User: The target is a DUF29 family protein from Cyanobacteriota: MSPTMMRQFWSLVEGIRANIPVALDDNSLEQWLLRQLRSEQALNYRETAIFSNYIHSRLPLIRELVQEC
The starting nanobody, numbered sequentially along its chain, is: QVQLQESGGGLVQAGGSLRLSCTTSGFTSSRYTMSWFRQAPGEEREFVGAIQWVLGSTDYADSVEGRFTISRDNAKNTFYLQMNSLKTEDTAVYYCARIDGYTSDYYRPDEYDVWGQGTQVTVSS

The predicted pose of the binder on its target:
Amino acid sequence: MSPTMMRQFWSLVEGIRANIPVALDDNSLEQWLLRQLRSEQALNYRETAIFSNYIHSRLPLIRELVQEC
Amino acid sequence: QVQLQESGGGLVQAGGSLRLSCTTSGFTSSRYTMSWFRQAPGEEREFVGAIQWVLGSTDYADSVEGRFTISRDNAKNTFYLQMNSLKTEDTAVYYCARIDGYTSDYYRPDEYDVWGQGTQVTVSS
Repeated sequence: MSPTMMRQFWSLVEGIRANIPVALDDNSLEQWLLRQLRSEQALNYRETAIFSNYIHSRLPLIRELVQEC
Repeated sequence: QVQLQESGGGLVQAGGSLRLSCTTSGFTSSRYTMSWFRQAPGEEREFVGAIQWVLGSTDYADSVEGRFTISRDNAKNTFYLQMNSLKTEDTAVYYCARIDGYTSDYYRPDEYDVWGQGTQVTVSS
């Protein structure tokens, strides 16, 4: 996971924070987030795997950020 | 227990098409790499293509790019290899295989922990 990819992902999360569907289970939320990334840029096979693995590992943090007031 | 079973092999003339199926059972997660490999007599197993099971991204060996397509059927726990414009060089036993997770080494047979029994594809000129 490169610094550029991390910046792209966290910028996306910040921009869509209010719309993130907190009710989804972990696998569904990961897929939803990946669809948002794909809507902004084409992802090849390896990039999709890298983002998927990163989101999977960071999902508790993502959920915490969405729930902050 | 995870099991893989190929079907759909057979004899086809060069330029023809064939669709292979791989039926899966015993899946406990959605983060699988599913792949097709092939092996001609006296050769090592050769990567044909892979799909990230739920995410749907695909990658193919250069020798089959543009001619072969991998897809999956969510309702049937099945993924497919559609082979078009077949050449005699495509003659081989075709295997489906699985890795639990997404790895950069999906082209290596040694990375796969579950294999099907294989199905013969023969392309005649």

Expert: Every structure and binding outcome here is a prediction, with no experimental measurement behind it.

User: The first trial puts isoleucine in place of binder Leu55 and threonine in place of Ser57. Leu55 touches target Leu34, Arg38 and Thr48, and Ser57 touches Arg38, Tyr45 and Thr48. Does binding improve?

Expert: No, predicted binding is on a par, so the starting design stays. Ile55 loses a backbone hydrogen bond to target Arg38, and Thr57 a hydrogen bond to Thr48. These similar side chains keep their packing, which may be enough.

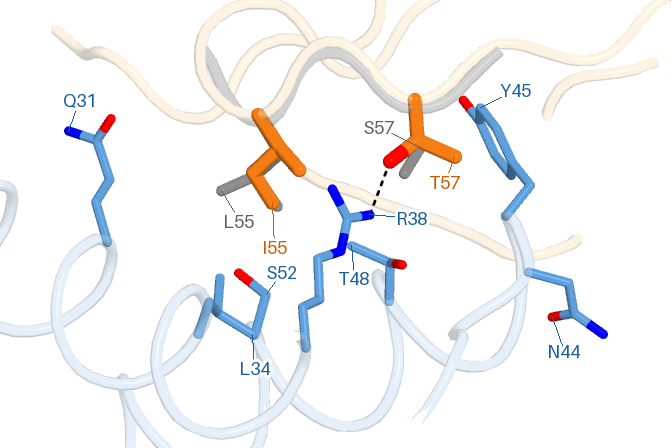
Isoleucine and threonine replacing binder Leu55 and Ser57, with old side chains gray, new ones orange, and target residues including Leu34, Arg38 and Thr48 blue. Dashes in these pictures mark polar contacts in a single prediction; the text goes by what most predictions agree on, which may be fewer bonds.

User: Binder Arg31 forms a salt bridge with target Glu30, hydrogen-bonds to Ser52 and Asn53, and rests against His56. With asparagine in place of Arg31 and glutamate in place of Leu55, does the binder retain less affinity?

Expert: Yes, it is predicted to retain less. No reliable bound arrangement emerges. Asparagine lacks arginine's reach and charge, a plausible cause, but either mutation could be responsible.

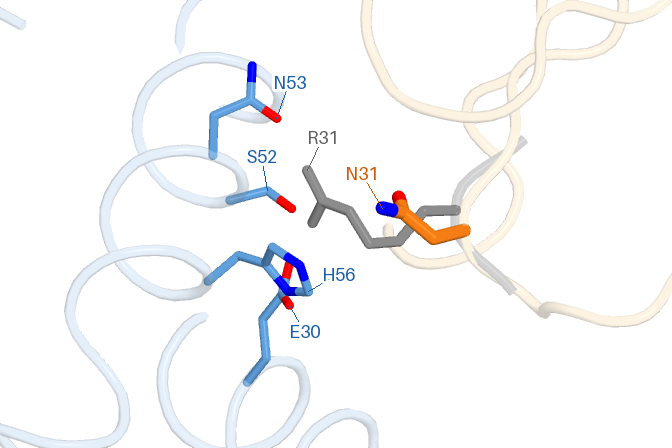
Asparagine replacing binder Arg31, overlaid on the earlier pose near target Glu30 and His56.

User: Binder Gln52 hydrogen-bonds to target Tyr45's backbone and lies against Tyr45 and Thr48, while binder Tyr107 grazes target Arg46. What do tyrosine in place of Gln52 and alanine in place of Tyr107 do?

Expert: They impair predicted binding and leave the binder's placement uncertain. A bulky ring may not fit where glutamine does, though the alanine could also contribute.

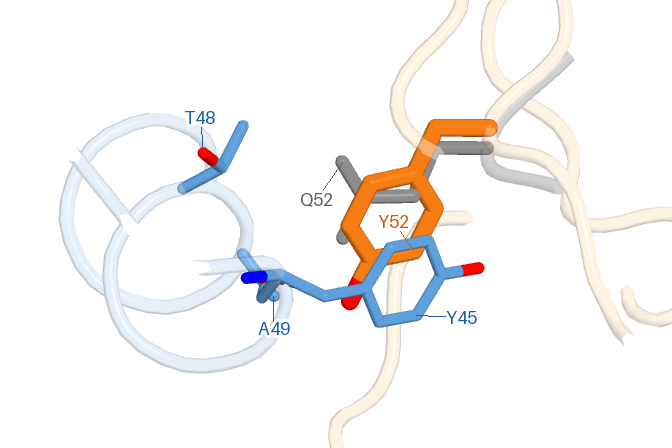
Tyrosine replacing binder Gln52 near target Tyr45, Thr48 and Ala49.

User: Would threonine in place of Arg31, plus isoleucine in place of Asp59, which leans on target Tyr45, make the binder better?

Expert: Probably not; it looks worse, and the modelled complex is too uncertain to read. Threonine cannot form a salt bridge with target Glu30, though the two mutations' effects cannot be separated.

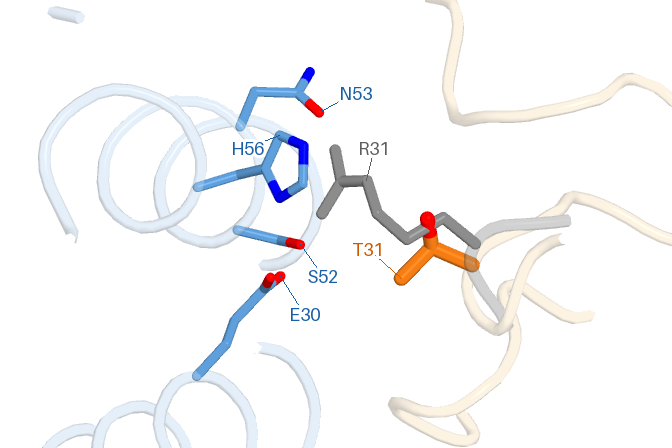
Threonine replacing binder Arg31, overlaid on the earlier pose near target Glu30 and His56.

User: Binder Ser104 and Tyr107 both just brush target Arg46. Do aspartate in place of Ser104 and phenylalanine in place of Tyr107 give the target a stronger partner?

Expert: No, an equivalent one is predicted, so neither is kept. Asp104 gains a salt bridge with target Arg46, while Phe107 makes no lasting contact. The new charge pair may only repay the cost of shedding water.

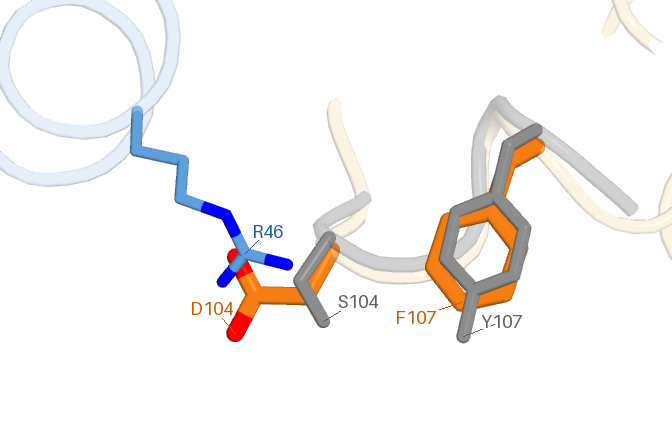
Aspartate and phenylalanine replacing binder Ser104 and Tyr107 near target Arg46.

User: Does the binder hold on more tightly with asparagine in place of Arg31 and phenylalanine in place of Tyr106, which sits against target Tyr45?

Expert: Seemingly not; its predicted grip loosens, with no dependable pose. Losing binder Arg31 is again a suspect, though again it is not the only change.

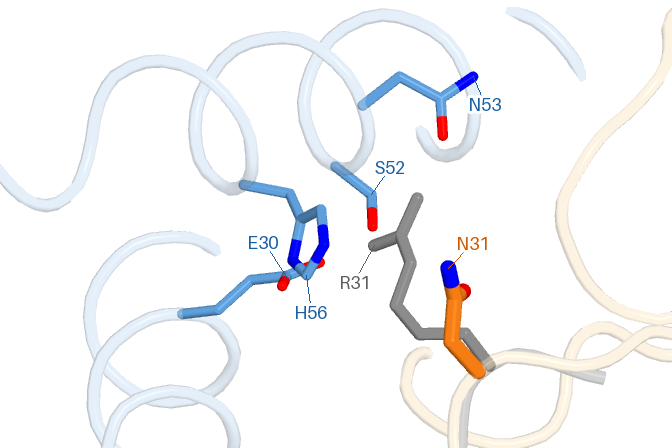
Asparagine replacing binder Arg31, overlaid on the earlier pose near target Glu30, Ser52 and Asn53.

User: Binder Tyr102 lies against target Ala49 and Ser52, and its backbone hydrogen-bonds to Asn53. Does methionine in place of Tyr102 improve binding?

Expert: Yes, predicted binding improves greatly, making this the best design so far. Met102 keeps only the backbone bond. Elsewhere, binder Trp53 meets target Gln31, binder Val54 shifts from target Gln31 to Ser52, and binder Leu55's backbone bond moves from target Arg38 to Gln31. Binder Gln52 leaves target Thr48. Flexible methionine may let the loops settle better against the helices, but the contacts alone don't explain so large a gain.

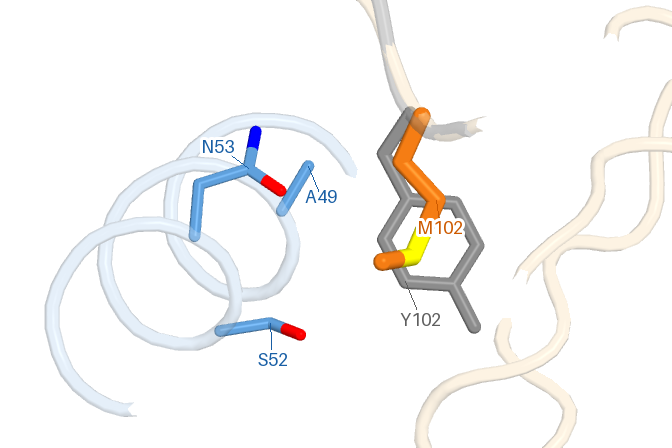
Methionine replacing binder Tyr102 near target Ala49, Ser52 and Asn53.

User: Keeping Met102, the binder takes serine in place of Asp59, against target Tyr45, and glutamate in place of Tyr107, at the edge of target Arg46. Does it retain less affinity?

Expert: No, it is predicted to hold more, and both mutations carry forward. Ser59 still touches target Tyr45, Glu107 forms a salt bridge with target Arg46, and binder Ser104 now rests against that arginine. The charge pair is a likely contributor, although the serine may help too.

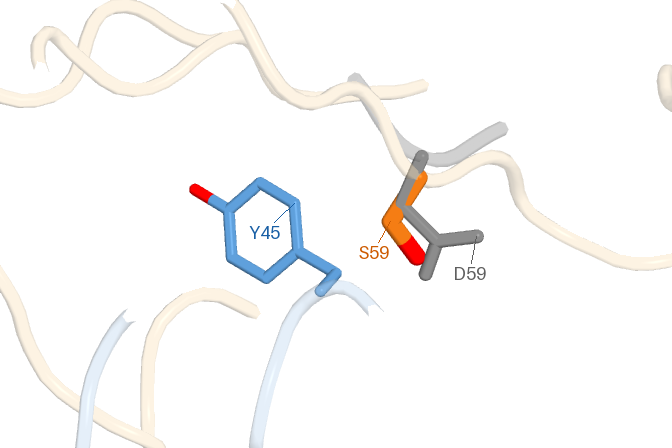
Serine replacing binder Asp59 near target Tyr45.

User: Binder Met102 now touches target Ser52 and bonds to Asn53, while binder Ser104 meets target Arg46 through packing and a backbone hydrogen bond. What do histidine in place of Met102 and alanine in place of Ser104 do?

Expert: They impair predicted binding. His102 touches target Ala49 and hydrogen-bonds to Ser52 but loses the backbone bond to Asn53. Ala104 keeps only its backbone bond. Rings may suit position 102 less than a flexible chain, though the lost packing at 104 could also matter.

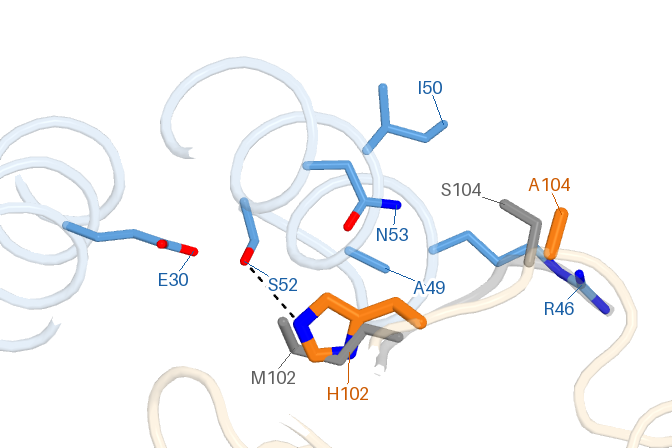
Histidine and alanine replacing binder Met102 and Ser104 near target Arg46, Ser52 and Asn53.

User: Binder Val54 nestles among target Leu34, Thr48 and Ser52. Would aspartate in place of Val54 and valine in place of Ser104 make the binder better?

Expert: Probably not; it looks far worse, with no trustworthy modelled pose. Burying a charge beside target Leu34 could be costly, and valine might crowd target Arg46.

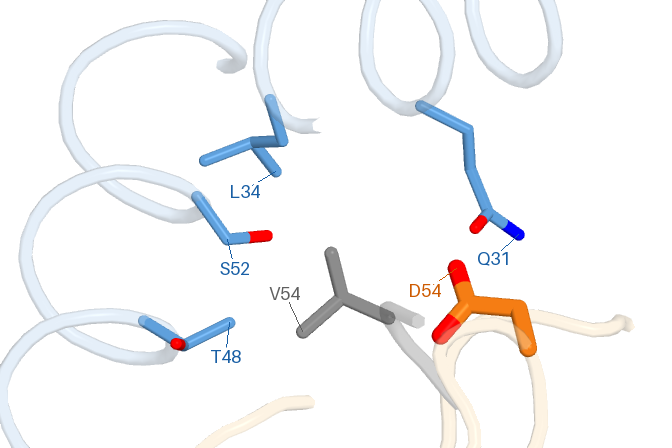
Aspartate replacing binder Val54, overlaid on the earlier pose near target Leu34, Thr48 and Ser52.

User: Binder Arg31 now contacts target Glu30, Ser52 and His56, and binder Tyr106 lies against target Tyr45 and Arg46. Do lysine in place of Arg31 and leucine in place of Tyr106 make a stronger partner?

Expert: No, a far weaker one is predicted, and its position on the target is unresolved. Charge and hydrophobic character are broadly preserved, so shape may matter at either site.

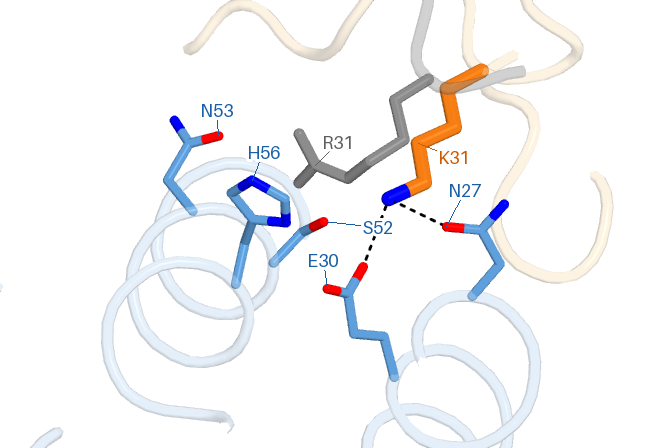
Lysine replacing binder Arg31 near target Glu30, Ser52 and His56.

User: Binder Ile51 skims target Tyr45, and binder Trp53 covers target Asn27, Glu30 and Gln31. Do tryptophan in place of Ile51 and tyrosine in place of Trp53 tighten the hold?

Expert: Seemingly not; the computed grip stays similar, and neither is kept. Trp51 remains peripheral. Tyr53 touches only target Gln31, adding a backbone hydrogen bond there, and binder Met102 reaches target Ala49. These gains may offset the smaller ring's lost coverage.

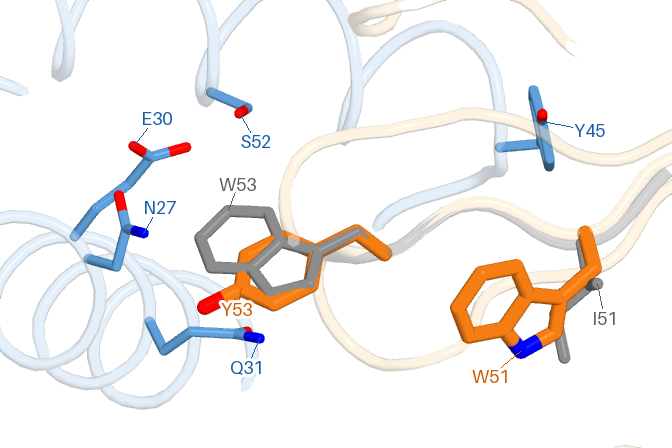
Tryptophan and tyrosine replacing binder Ile51 and Trp53 near target Asn27, Gln31 and Tyr45.

User: With only lysine in place of Arg31, the partner of target Glu30, does the binder retain less affinity?

Expert: Yes, far less is predicted. Lys31 keeps the salt bridge and hydrogen-bonds to target Asn27 and His56, but loses the Ser52 bond and the packing against His56. Charge alone thus seems insufficient; arginine's flat guanidinium group probably provides a fit that lysine cannot.

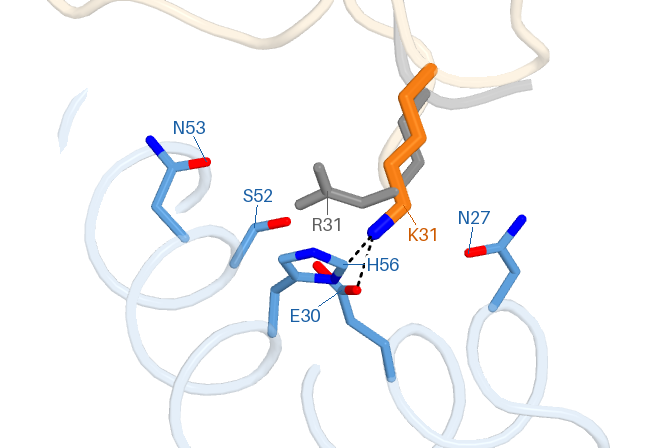
Lysine replacing binder Arg31 near target Asn27, Glu30 and His56.

User: Binder Ser30 hydrogen-bonds to target Asn27. Binder Leu55 lies against target Leu34, Arg38 and Thr48, with a backbone bond to Gln31. What do alanine in place of Ser30 and aspartate in place of Leu55 do?

Expert: They enhance predicted binding, and both join the best design so far. Ala30 only grazes target Asn27, while Asp55 stays against target Leu34 and forms a salt bridge with Arg38. Binder Val54 takes over the backbone bond to target Gln31 and cedes target Thr48 to binder Gln52. Binder Met102 gains target Ala49, and binder Ser57 leaves target Tyr45. The salt bridge plausibly helps, though neither mutation is tested alone. Glutamate at 55 may have fared badly earlier because binder Arg31 was replaced alongside it.

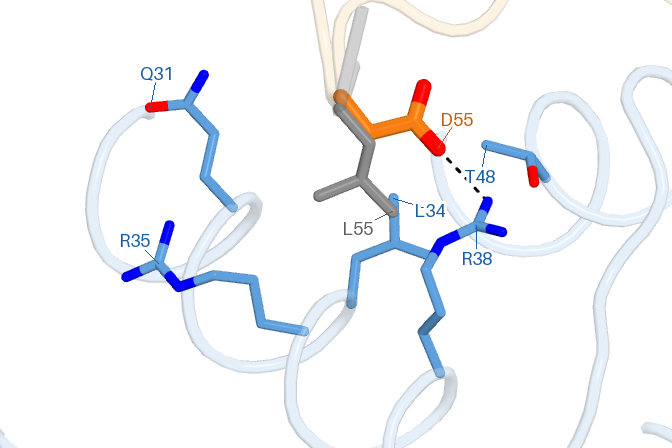
Aspartate replacing binder Leu55 near target Gln31, Leu34 and Arg38.

User: Binder Thr58 scarcely reaches target Tyr45, while binder Ser59 rests on it. Would valine in place of Thr58 and tryptophan in place of Ser59 make the binder better?

Expert: Probably not; it looks far worse, and no convincing complex is predicted. Tryptophan may be too large for a spot that accepts aspartate or serine, though the valine may share the blame.

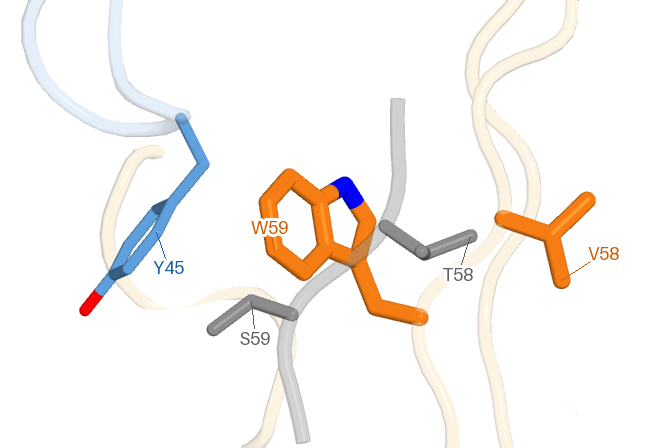
Valine and tryptophan replacing binder Thr58 and Ser59 near target Tyr45.

User: Binder Arg31 and Glu107 form salt bridges with target Glu30 and Arg46, respectively. Do histidine in place of Arg31 and leucine in place of Glu107 give the target a stronger partner?

Expert: No, a far weaker one is expected, with no clear docking position. Mostly neutral histidine and nonpolar leucine probably forfeit both charge pairs.

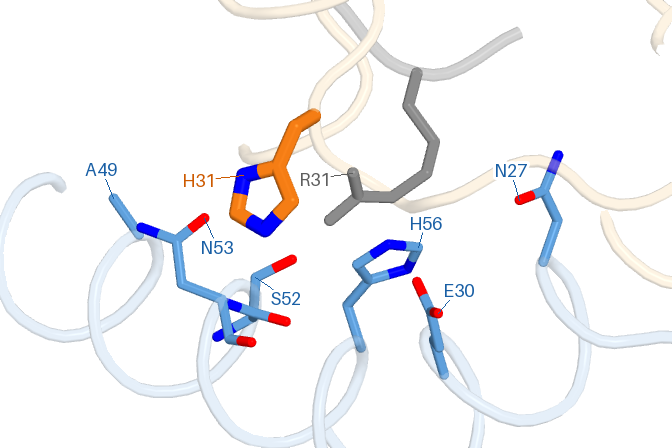
Histidine replacing binder Arg31 near target Asn27, Glu30 and His56.

User: Which design is best overall?

Expert: The one carrying Ala30, Asp55, Ser59, Met102 and Glu107. It is predicted to bind far better than the start, with a confidently modelled interface. Its sequence is: QVQLQESGGGLVQAGGSLRLSCTTSGFTSARYTMSWFRQAPGEEREFVGAIQWVDGSTSYADSVEGRFTISRDNAKNTFYLQMNSLKTEDTAVYYCARIDGMTSDYERPDEYDVWGQGTQVTVSS

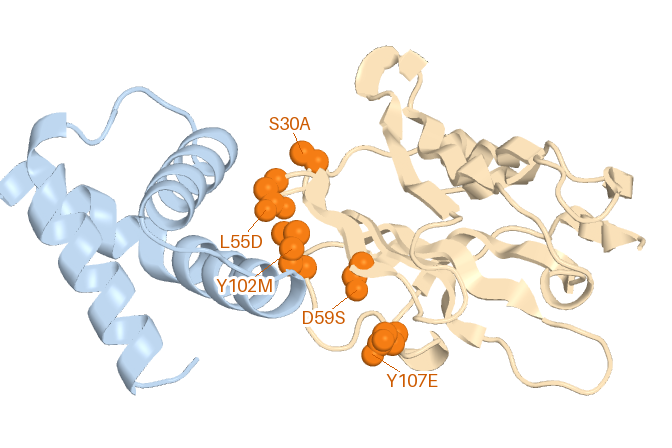
The whole final complex, with the target pale blue, the binder pale orange, and side chains that differ from the start as orange spheres.

User: What does this target want from a binder?

Expert: The predictions most clearly favor arginine at binder position 31, against target Glu30 and His56, and flexible methionine at 102, beside target Ala49, Ser52 and Asn53. Single mutations support both. Paired mutations suggest aspartate at binder position 55 and glutamate at 107, facing target Arg38 and Arg46, along with small residues at binder positions 30 and 59.

In the favored model, binder Ala50, Gln52, Ser59 and Tyr106 surround target Tyr45, while the binder's aromatic Trp53 and nonpolar Val54 cover the target helix around Gln31.

Above all, the predictions argue against replacing binder Arg31, even with lysine. They also disfavor tyrosine at 102 and, less certainly, histidine there, bulky rings at 52 or 59, and a negative charge at 54.